# Nanobody variants against a bacterial nucleotidyltransferase domain protein

The target is a bacterial polymerase beta nucleotidyltransferase domain-containing protein.

Target sequence: MDRKTIKKPLNQFVRKVVKTVNPDSIILYGSFARGEASTWSDIDLAVVGSKKLNELDKIANSIHSRFCFDIRGYKKDEFKKINPLSIYSEIKKEGIILYSKN

Starting nanobody, numbered sequentially along the chain: QVQLVESGGGLVQPGGSLRLSCAASGFEFTSEVITFLGWFRQAPGQGLEAVAAINTFVGTTYYADSVKGRFTISRDNSKNTLYLQMNSLRAEDTAVYYCAAGVPTVATGTLEVLYWGQGTLVTVSS

A model of the two together, with the target as the first chain:
Amino acid sequence: MDRKTIKKPLNQFVRKVVKTVNPDSIILYGSFARGEASTWSDIDLAVVGSKKLNELDKIANSIHSRFCFDIRGYKKDEFKKINPLSIYSEIKKEGIILYSKN
Amino acid sequence: QVQLVESGGGLVQPGGSLRLSCAASGFEFTSEVITFLGWFRQAPGQGLEAVAAINTFVGTTYYADSVKGRFTISRDNSKNTLYLQMNSLRAEDTAVYYCAAGVPTVATGTLEVLYWGQGTLVTVSS
Repeated sequence: MDRKTIKKPLNQFVRKVVKTVNPDSIILYGSFARGEASTWSDIDLAVVGSKKLNELDKIANSIHSRFCFDIRGYKKDEFKKINPLSIYSEIKKEGIILYSKN
Repeated sequence: QVQLVESGGGLVQPGGSLRLSCAASGFEFTSEVITFLGWFRQAPGQGLEAVAAINTFVGTTYYADSVKGRFTISRDNSKNTLYLQMNSLRAEDTAVYYCAAGVPTVATGTLEVLYWGQGTLVTVSS
């Protein structure tokens, strides 16, 4: 599976999140960012500058998609401190920036 | 296949204006999630400089400090066309201007261009 299959759900998610929570950035990571997604993959998203997970989940649930969203929220300073040996180091290595305030 | 075709370049006097256009096609046939469209320029003997960019999802714009307040990037979704309105042109704006499409990555922290246009020359001279 390639990133082409999620372009429309991503567009909807990014637009709604920016309008609703005004984050610093939104990053696609994981198997879709690597081009290695399968039928069972989630759309892995990091939202930096907001930890309003209930709002983010509401937005994700409002979007028609064949794939589930897996959303993680970070404050900006929290994101800078991500352990490079953890699963979240994928965000730093392979993350594709879908939106950045700057 | 993605194509980016620029037009609108030419010779203009200092203080004048030009509008560059970039006709974009073929993105529906690629696996890449294109997150920005933008303009880069290369003056004679210089490296490439990012001039302006627009986010493809929400339309947020970014400008080089050297062009803020003088240049305006925009797009017409119905025509799949990107524009650069250049006002108050200066001699130092002389360059080949390239339309570009791509995606910034966290690893590089910079705009990564996946597709380039062929460029259009802008000359600002008396």

All structures and outcomes here come from computed predictions, not from measurements of binding.

## Round 1

The starting nanobody is the first template, the best design so far, and receives T35→Y and V103→W. In CDR1, T35 hydrogen-bonds to the target's I97 backbone and touches L98; in CDR3, V103 rests on target I96.

The pair is predicted to impair binding. The variant cannot be placed reliably, perhaps because aromatic rings crowd a close approach to the target's strand.

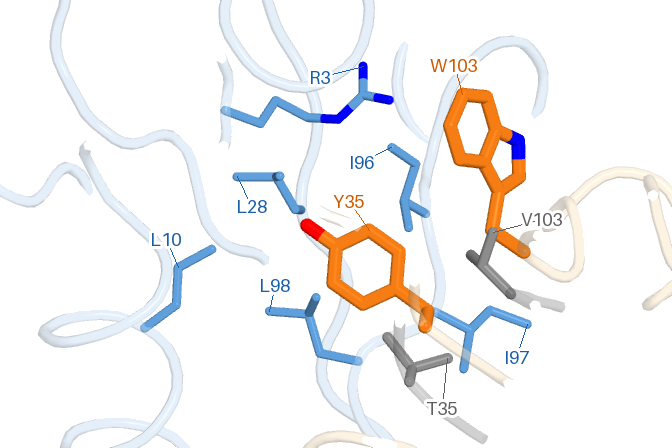
T35→Y and V103→W near target I96, I97 and L98, with old side chains gray, new ones orange and target residues blue. Throughout, dashed lines are the polar contacts of just the one model drawn; the description keeps to bonds found in a majority of the models.

## Round 2

P104→W and V106→F alter CDR3. P104 pairs backbone to backbone with target I97, while V106 pairs with target G95 and nestles among I27, K92 and I97.

This variant scores below the template. Its binding geometry is uncertain, but extra bulk or the loss of proline's rigidity could disturb the pairing.

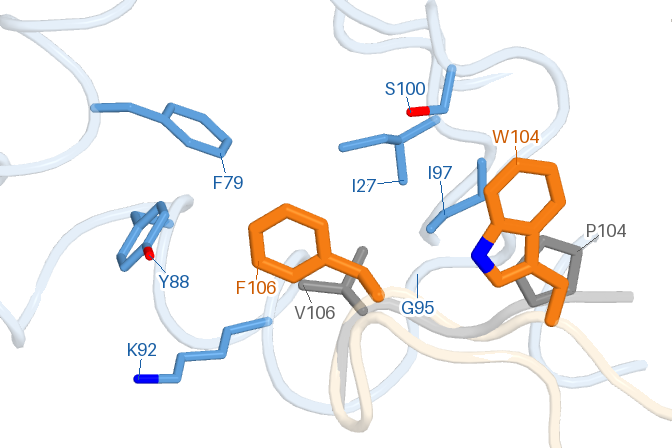
P104→W and V106→F with target I27, K92, G95 and I97.

## Round 3

E32→Y replaces a CDR1 residue that grazes target R3 and K7. T35→L removes the hydroxyl directed at the target's I97 backbone.

The result is a poorer predicted binder, with no dependable model of the complex. Leucine's side chain cannot donate a hydrogen bond, which may contribute.

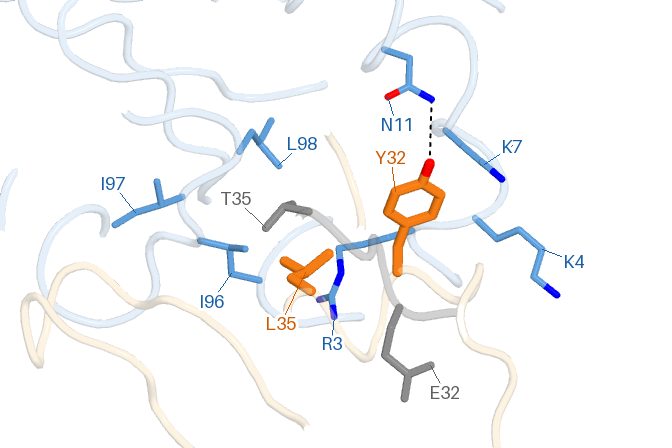
E32→Y and T35→L with target R3, K7, I97 and L98.

## Round 4

F57→S removes a CDR2 ring lying against target L10, N11, V14 and L98. V106→Y enlarges the valine beside target I27 and I97.

Together they are predicted to impair binding, and no clear arrangement emerges. Serine may leave one nonpolar patch uncovered while tyrosine overfills another.

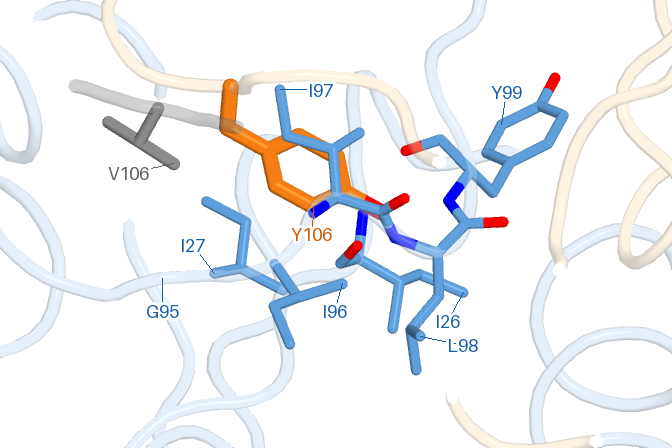
V106→Y, overlaid on the template's pose, near target I27, G95 and I97.

## Round 5

F27→W changes a CDR1 residue that only brushes target K7. F57→K replaces the ring covering target L10, V14 and L98.

The variant scores below the template. Its contacts are unresolved, though a charged lysine plausibly suits that hydrophobic patch poorly.

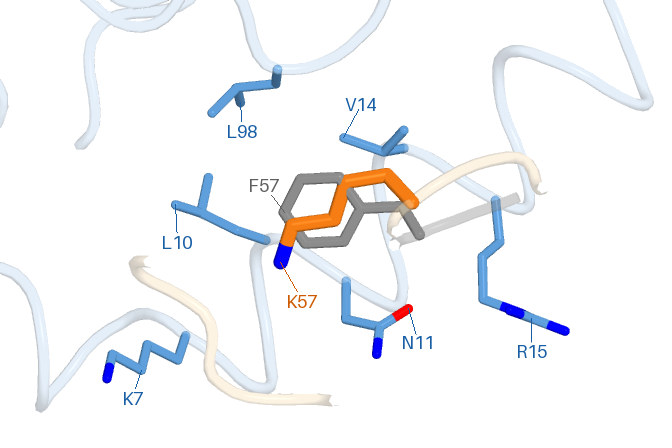
F57→K, overlaid on the template's pose, near target L10, V14 and L98.

## Round 6

V33→I lengthens a CDR1 side chain touching target R3 and L10. T105→R replaces a CDR3 residue in faint contact with target G95 and I97.

The pair is predicted to improve binding and enters the template. I33 meets target R3 and I6, and R105 leans on target I96, though its charge lies near R3. Added packing may outweigh that repulsion, but neither change can be credited separately.

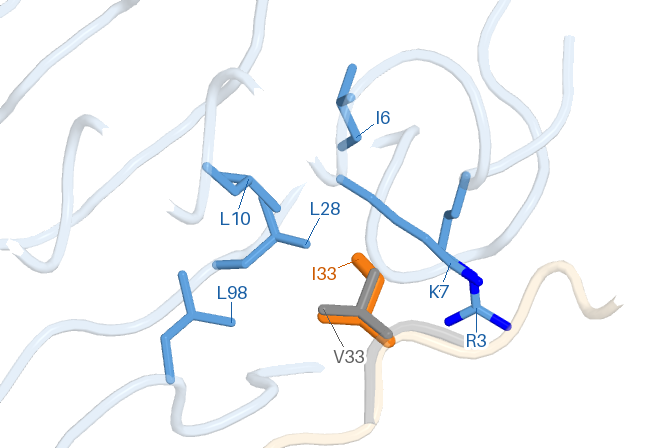
V33→I among target R3, I6, K7 and L10.

## Round 7

The changes are T30→Y in CDR1 and A107→F in CDR3. The T30 backbone hydrogen-bonds to target K7; A107 pairs with the target's K92 backbone and touches K93.

This is a poorer predicted binder. F107 keeps the pairing but leaves target K93, and Y30 merely skims target R3. Although F57 gains contact with target L10, binder positions 27, 30 and 32 lose their bonds to K7, suggesting a displaced CDR1.

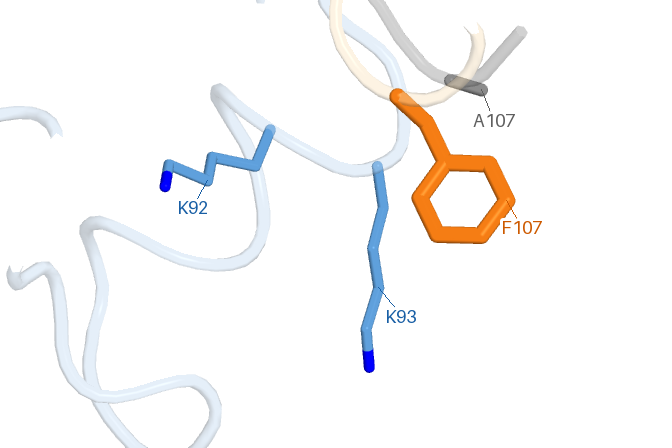
A107→F beside target K92 and K93.

## Round 8

E32→L alters a residue whose backbone bonds to target K7. V106→L extends the side chain seated among target I27, K92 and I97.

The variant scores far below the template and has no trustworthy placement. Losing an acid near the basic helix, crowding the valine's site, or both could be responsible.

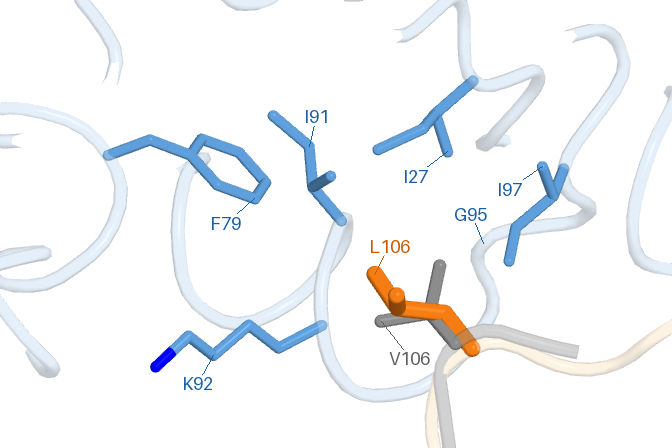
V106→L with target I27, F79, I91 and I97.

## Round 9

T30→D and A107→Y revisit the residues whose backbones bond to target K7 and K92, respectively.

These changes are predicted to impair binding. Y107 preserves alanine's contacts, while D30 touches target K7 without the former bond. F27 also loses its bond to K7, and S31 leaves target D2. F57 gains contacts with target K7 and L10, apparently too little to offset the CDR1 losses.

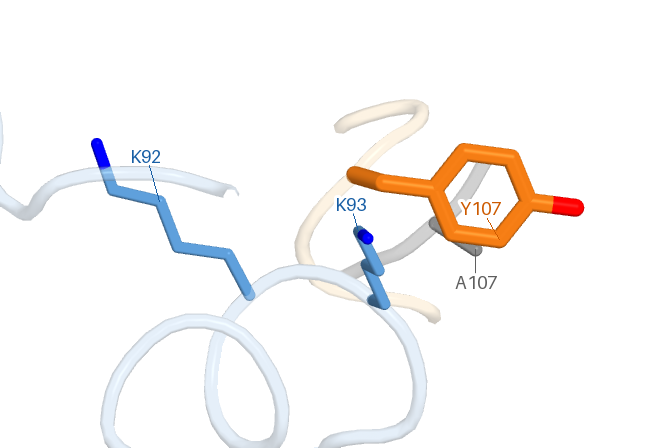
A107→Y beside target K92 and K93.

## Round 10

F27→D accompanies V106→L. The F27 backbone bonds to target K7, and V106 sits against target I27 and I97.

The combination scores below the template. L106 keeps its bond to target G95 but shifts from I27 toward F79 and I91. The D27 backbone bonds to target K4, E32 forms a salt bridge with target R3, and F57 trades target L98 for L10. CDR1 again loses its bonds to K7, which may matter more than these gains.

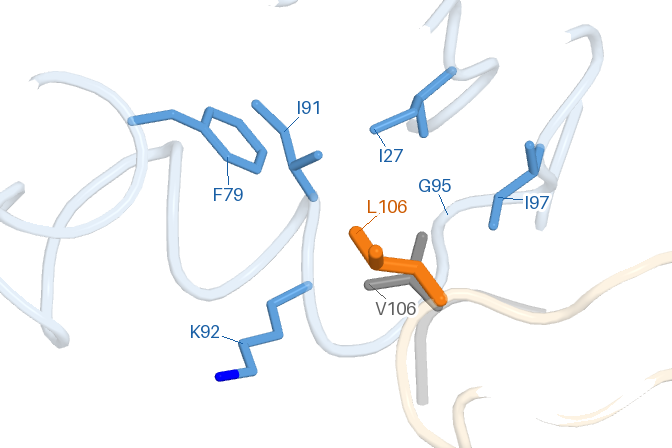
V106→L among target I27, F79, I91 and G95.

## Round 11

S31→D and T35→S both lie in CDR1. S31 touches target D2, while T35 bonds to the target's I97 backbone and contacts L98.

The variant is a far better predicted binder and becomes the template. D31 contacts target R3 and hydrogen-bonds with it through both backbone and side chain, despite the like charge of target D2 nearby. S35 keeps threonine's contacts with less bulk. Either the new bonds or an easier fit against the strand could explain the gain.

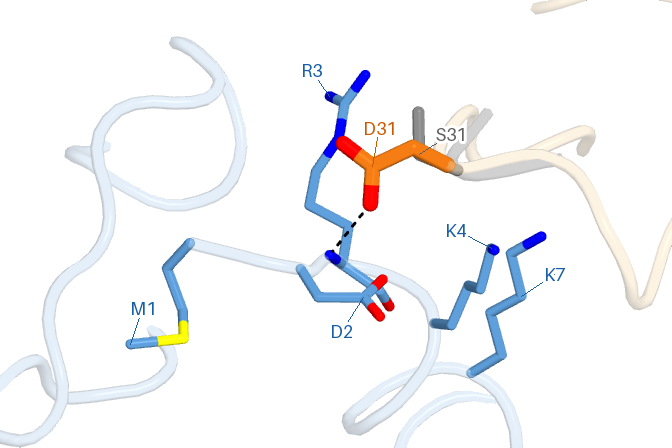
S31→D near target D2, R3 and K4.

## Round 12

D31→S removes the aspartate bonded to target R3. A107→S adds a hydroxyl beside target K92 and K93.

Predicted binding is about unchanged, and the template stays. S31 now touches target K4, and S107 retains alanine's contacts. Aspartate thus seems dispensable, pointing toward T35→S in the previous round, unless S107 masks a loss here.

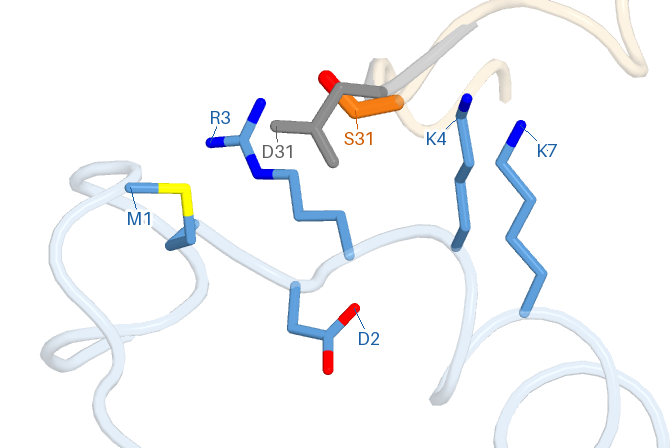
D31→S near target D2, R3 and K4.

## Round 13

S35→M replaces the serine bonded to the target's I97 backbone. F57→Q replaces the ring against target N11, V14 and L98.

The pair is predicted to impair binding severely. No reliable complex results, possibly because a polar site receives a nonpolar side chain while a largely nonpolar site receives an amide.

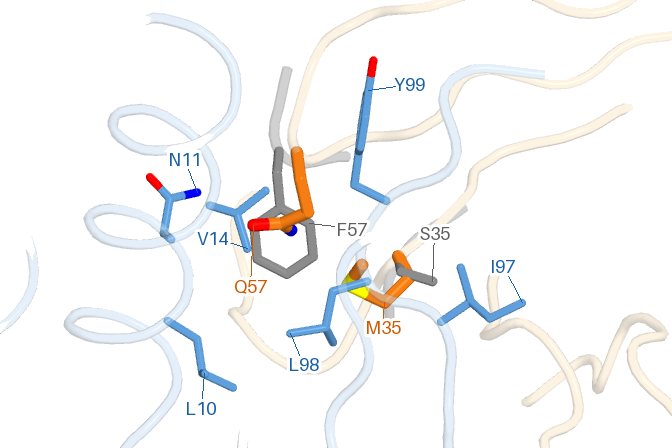
S35→M and F57→Q, overlaid on the template's pose, with target V14, I97 and L98.

## Round 14

T30→E and D31→E place adjacent glutamates in CDR1, where T30 bonds to target K7 and D31 to target R3.

This variant scores far below the template. Those bonds disappear: E30 hardly reaches target K4, and E31 remains against the acidic target D2. The longer side chains may incur repulsion without compensating hydrogen bonds.

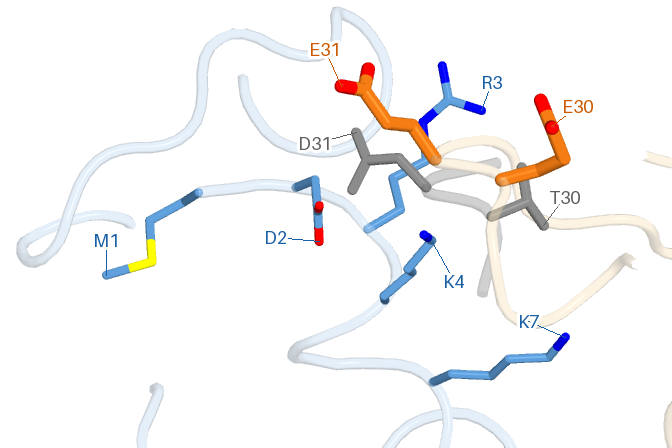
T30→E and D31→E with target D2, R3, K4 and K7.

## Round 15

I33→D puts an acid where isoleucine contacts target R3, I6 and I96. V106→I adds a carbon beside target I27 and I97.

A much poorer predicted binder results, and its contacts cannot be assigned. Burying a charge at position 33 could be costly, as could even slight crowding at 106.

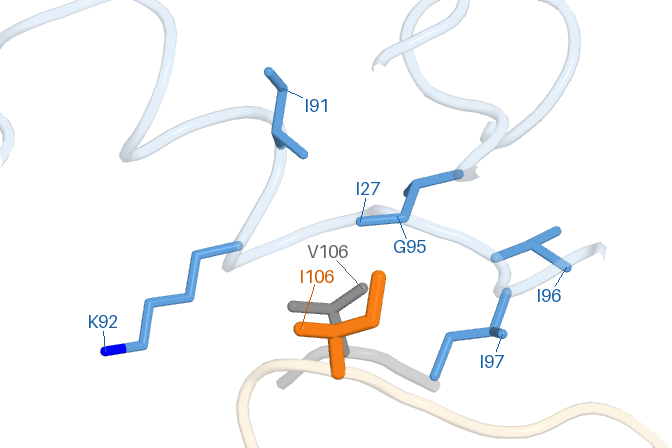
V106→I among target I27, K92, G95 and I97.

## Round 16

S35→Y and P104→W replace residues that both hydrogen-bond to the target's I97 backbone.

The changes are predicted to impair binding greatly, leaving the nanobody's position uncertain. Large rings probably obstruct the approach these bonds require.

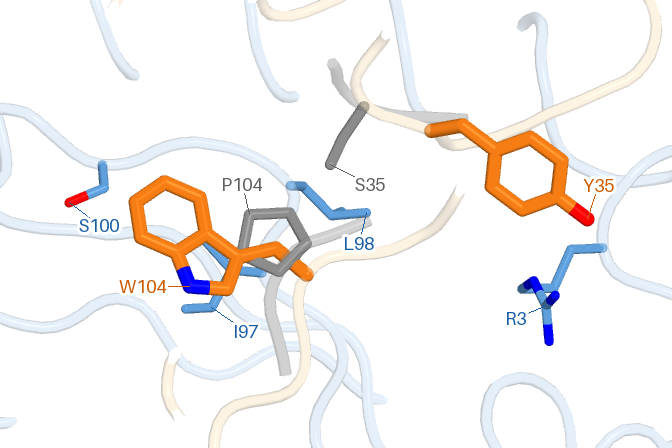
S35→Y and P104→W near target R3, I97 and L98.

## Round 17

D31→I removes the carboxylate bonded to target R3. F57→L shrinks the side chain against target N11, V14 and L98.

The variant scores far below the template. L57 retains those contacts and adds a backbone bond to target R15, whereas I31 only grazes target D2 and R3. Since serine appears tolerated at 31, isoleucine's nonpolar bulk may be the difficulty, though losing the ring at 57 could also count.

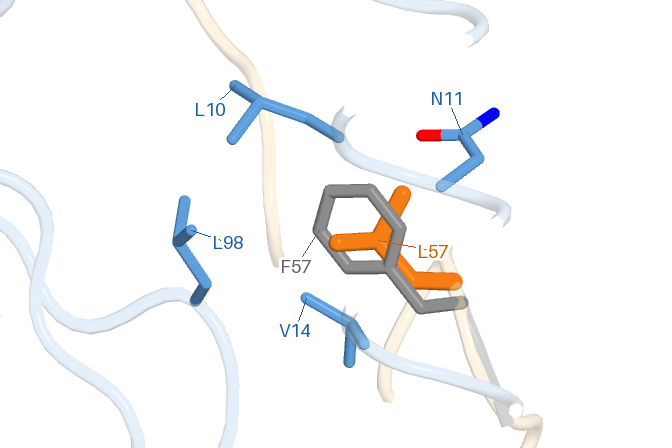
F57→L against target L10, N11, V14 and L98.

## The final design

The best design is the round 11 template, carrying S31→D, V33→I, T35→S and T105→R. It scores far above the start, and its interface is predicted with moderate confidence.

Final sequence: QVQLVESGGGLVQPGGSLRLSCAASGFEFTDEIISFLGWFRQAPGQGLEAVAAINTFVGTTYYADSVKGRFTISRDNSKNTLYLQMNSLRAEDTAVYYCAAGVPRVATGTLEVLYWGQGTLVTVSS

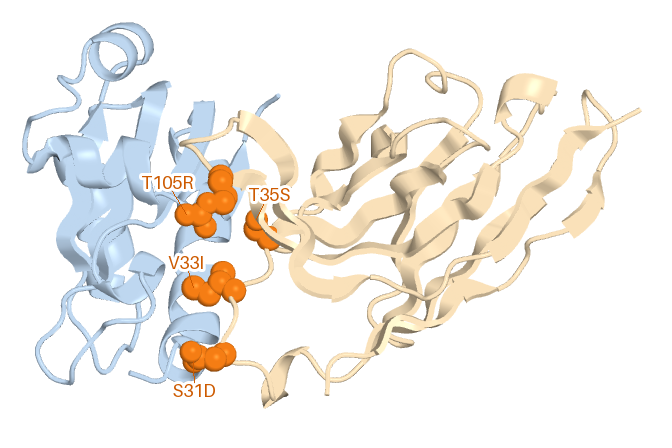
The final complex, with the target pale blue, the binder pale orange and side chains that differ from the start as orange spheres.

## What this target wants from a binder

The predictions favor a close fit along the target's backbone from K92 to S100. Binder S35, N55 and Y62 hydrogen-bond to it through their side chains, and P104, V106 and A107 through their backbones. Because changes come in pairs, individual preferences remain inferences: a small hydroxyl residue at 35, valine at 103 and 106, proline at 104, and alanine or serine at 107.

Against the target's first helix, the favored binder offers hydrophobic I33, F57 and V58, a small polar residue at 31, and a CDR1 backbone that bonds to target K7 through positions 27, 30 and 32. Arginine at 105 is accommodated, though it is not a main contact in the final model.

The predictions argue against added bulk at binder positions 35, 103, 104 and 106, aromatic rings at 107, and polar or charged replacements at 33 and 57. Variants with new acids at 27 or 30 also score below their templates, even though the neighboring helix is basic.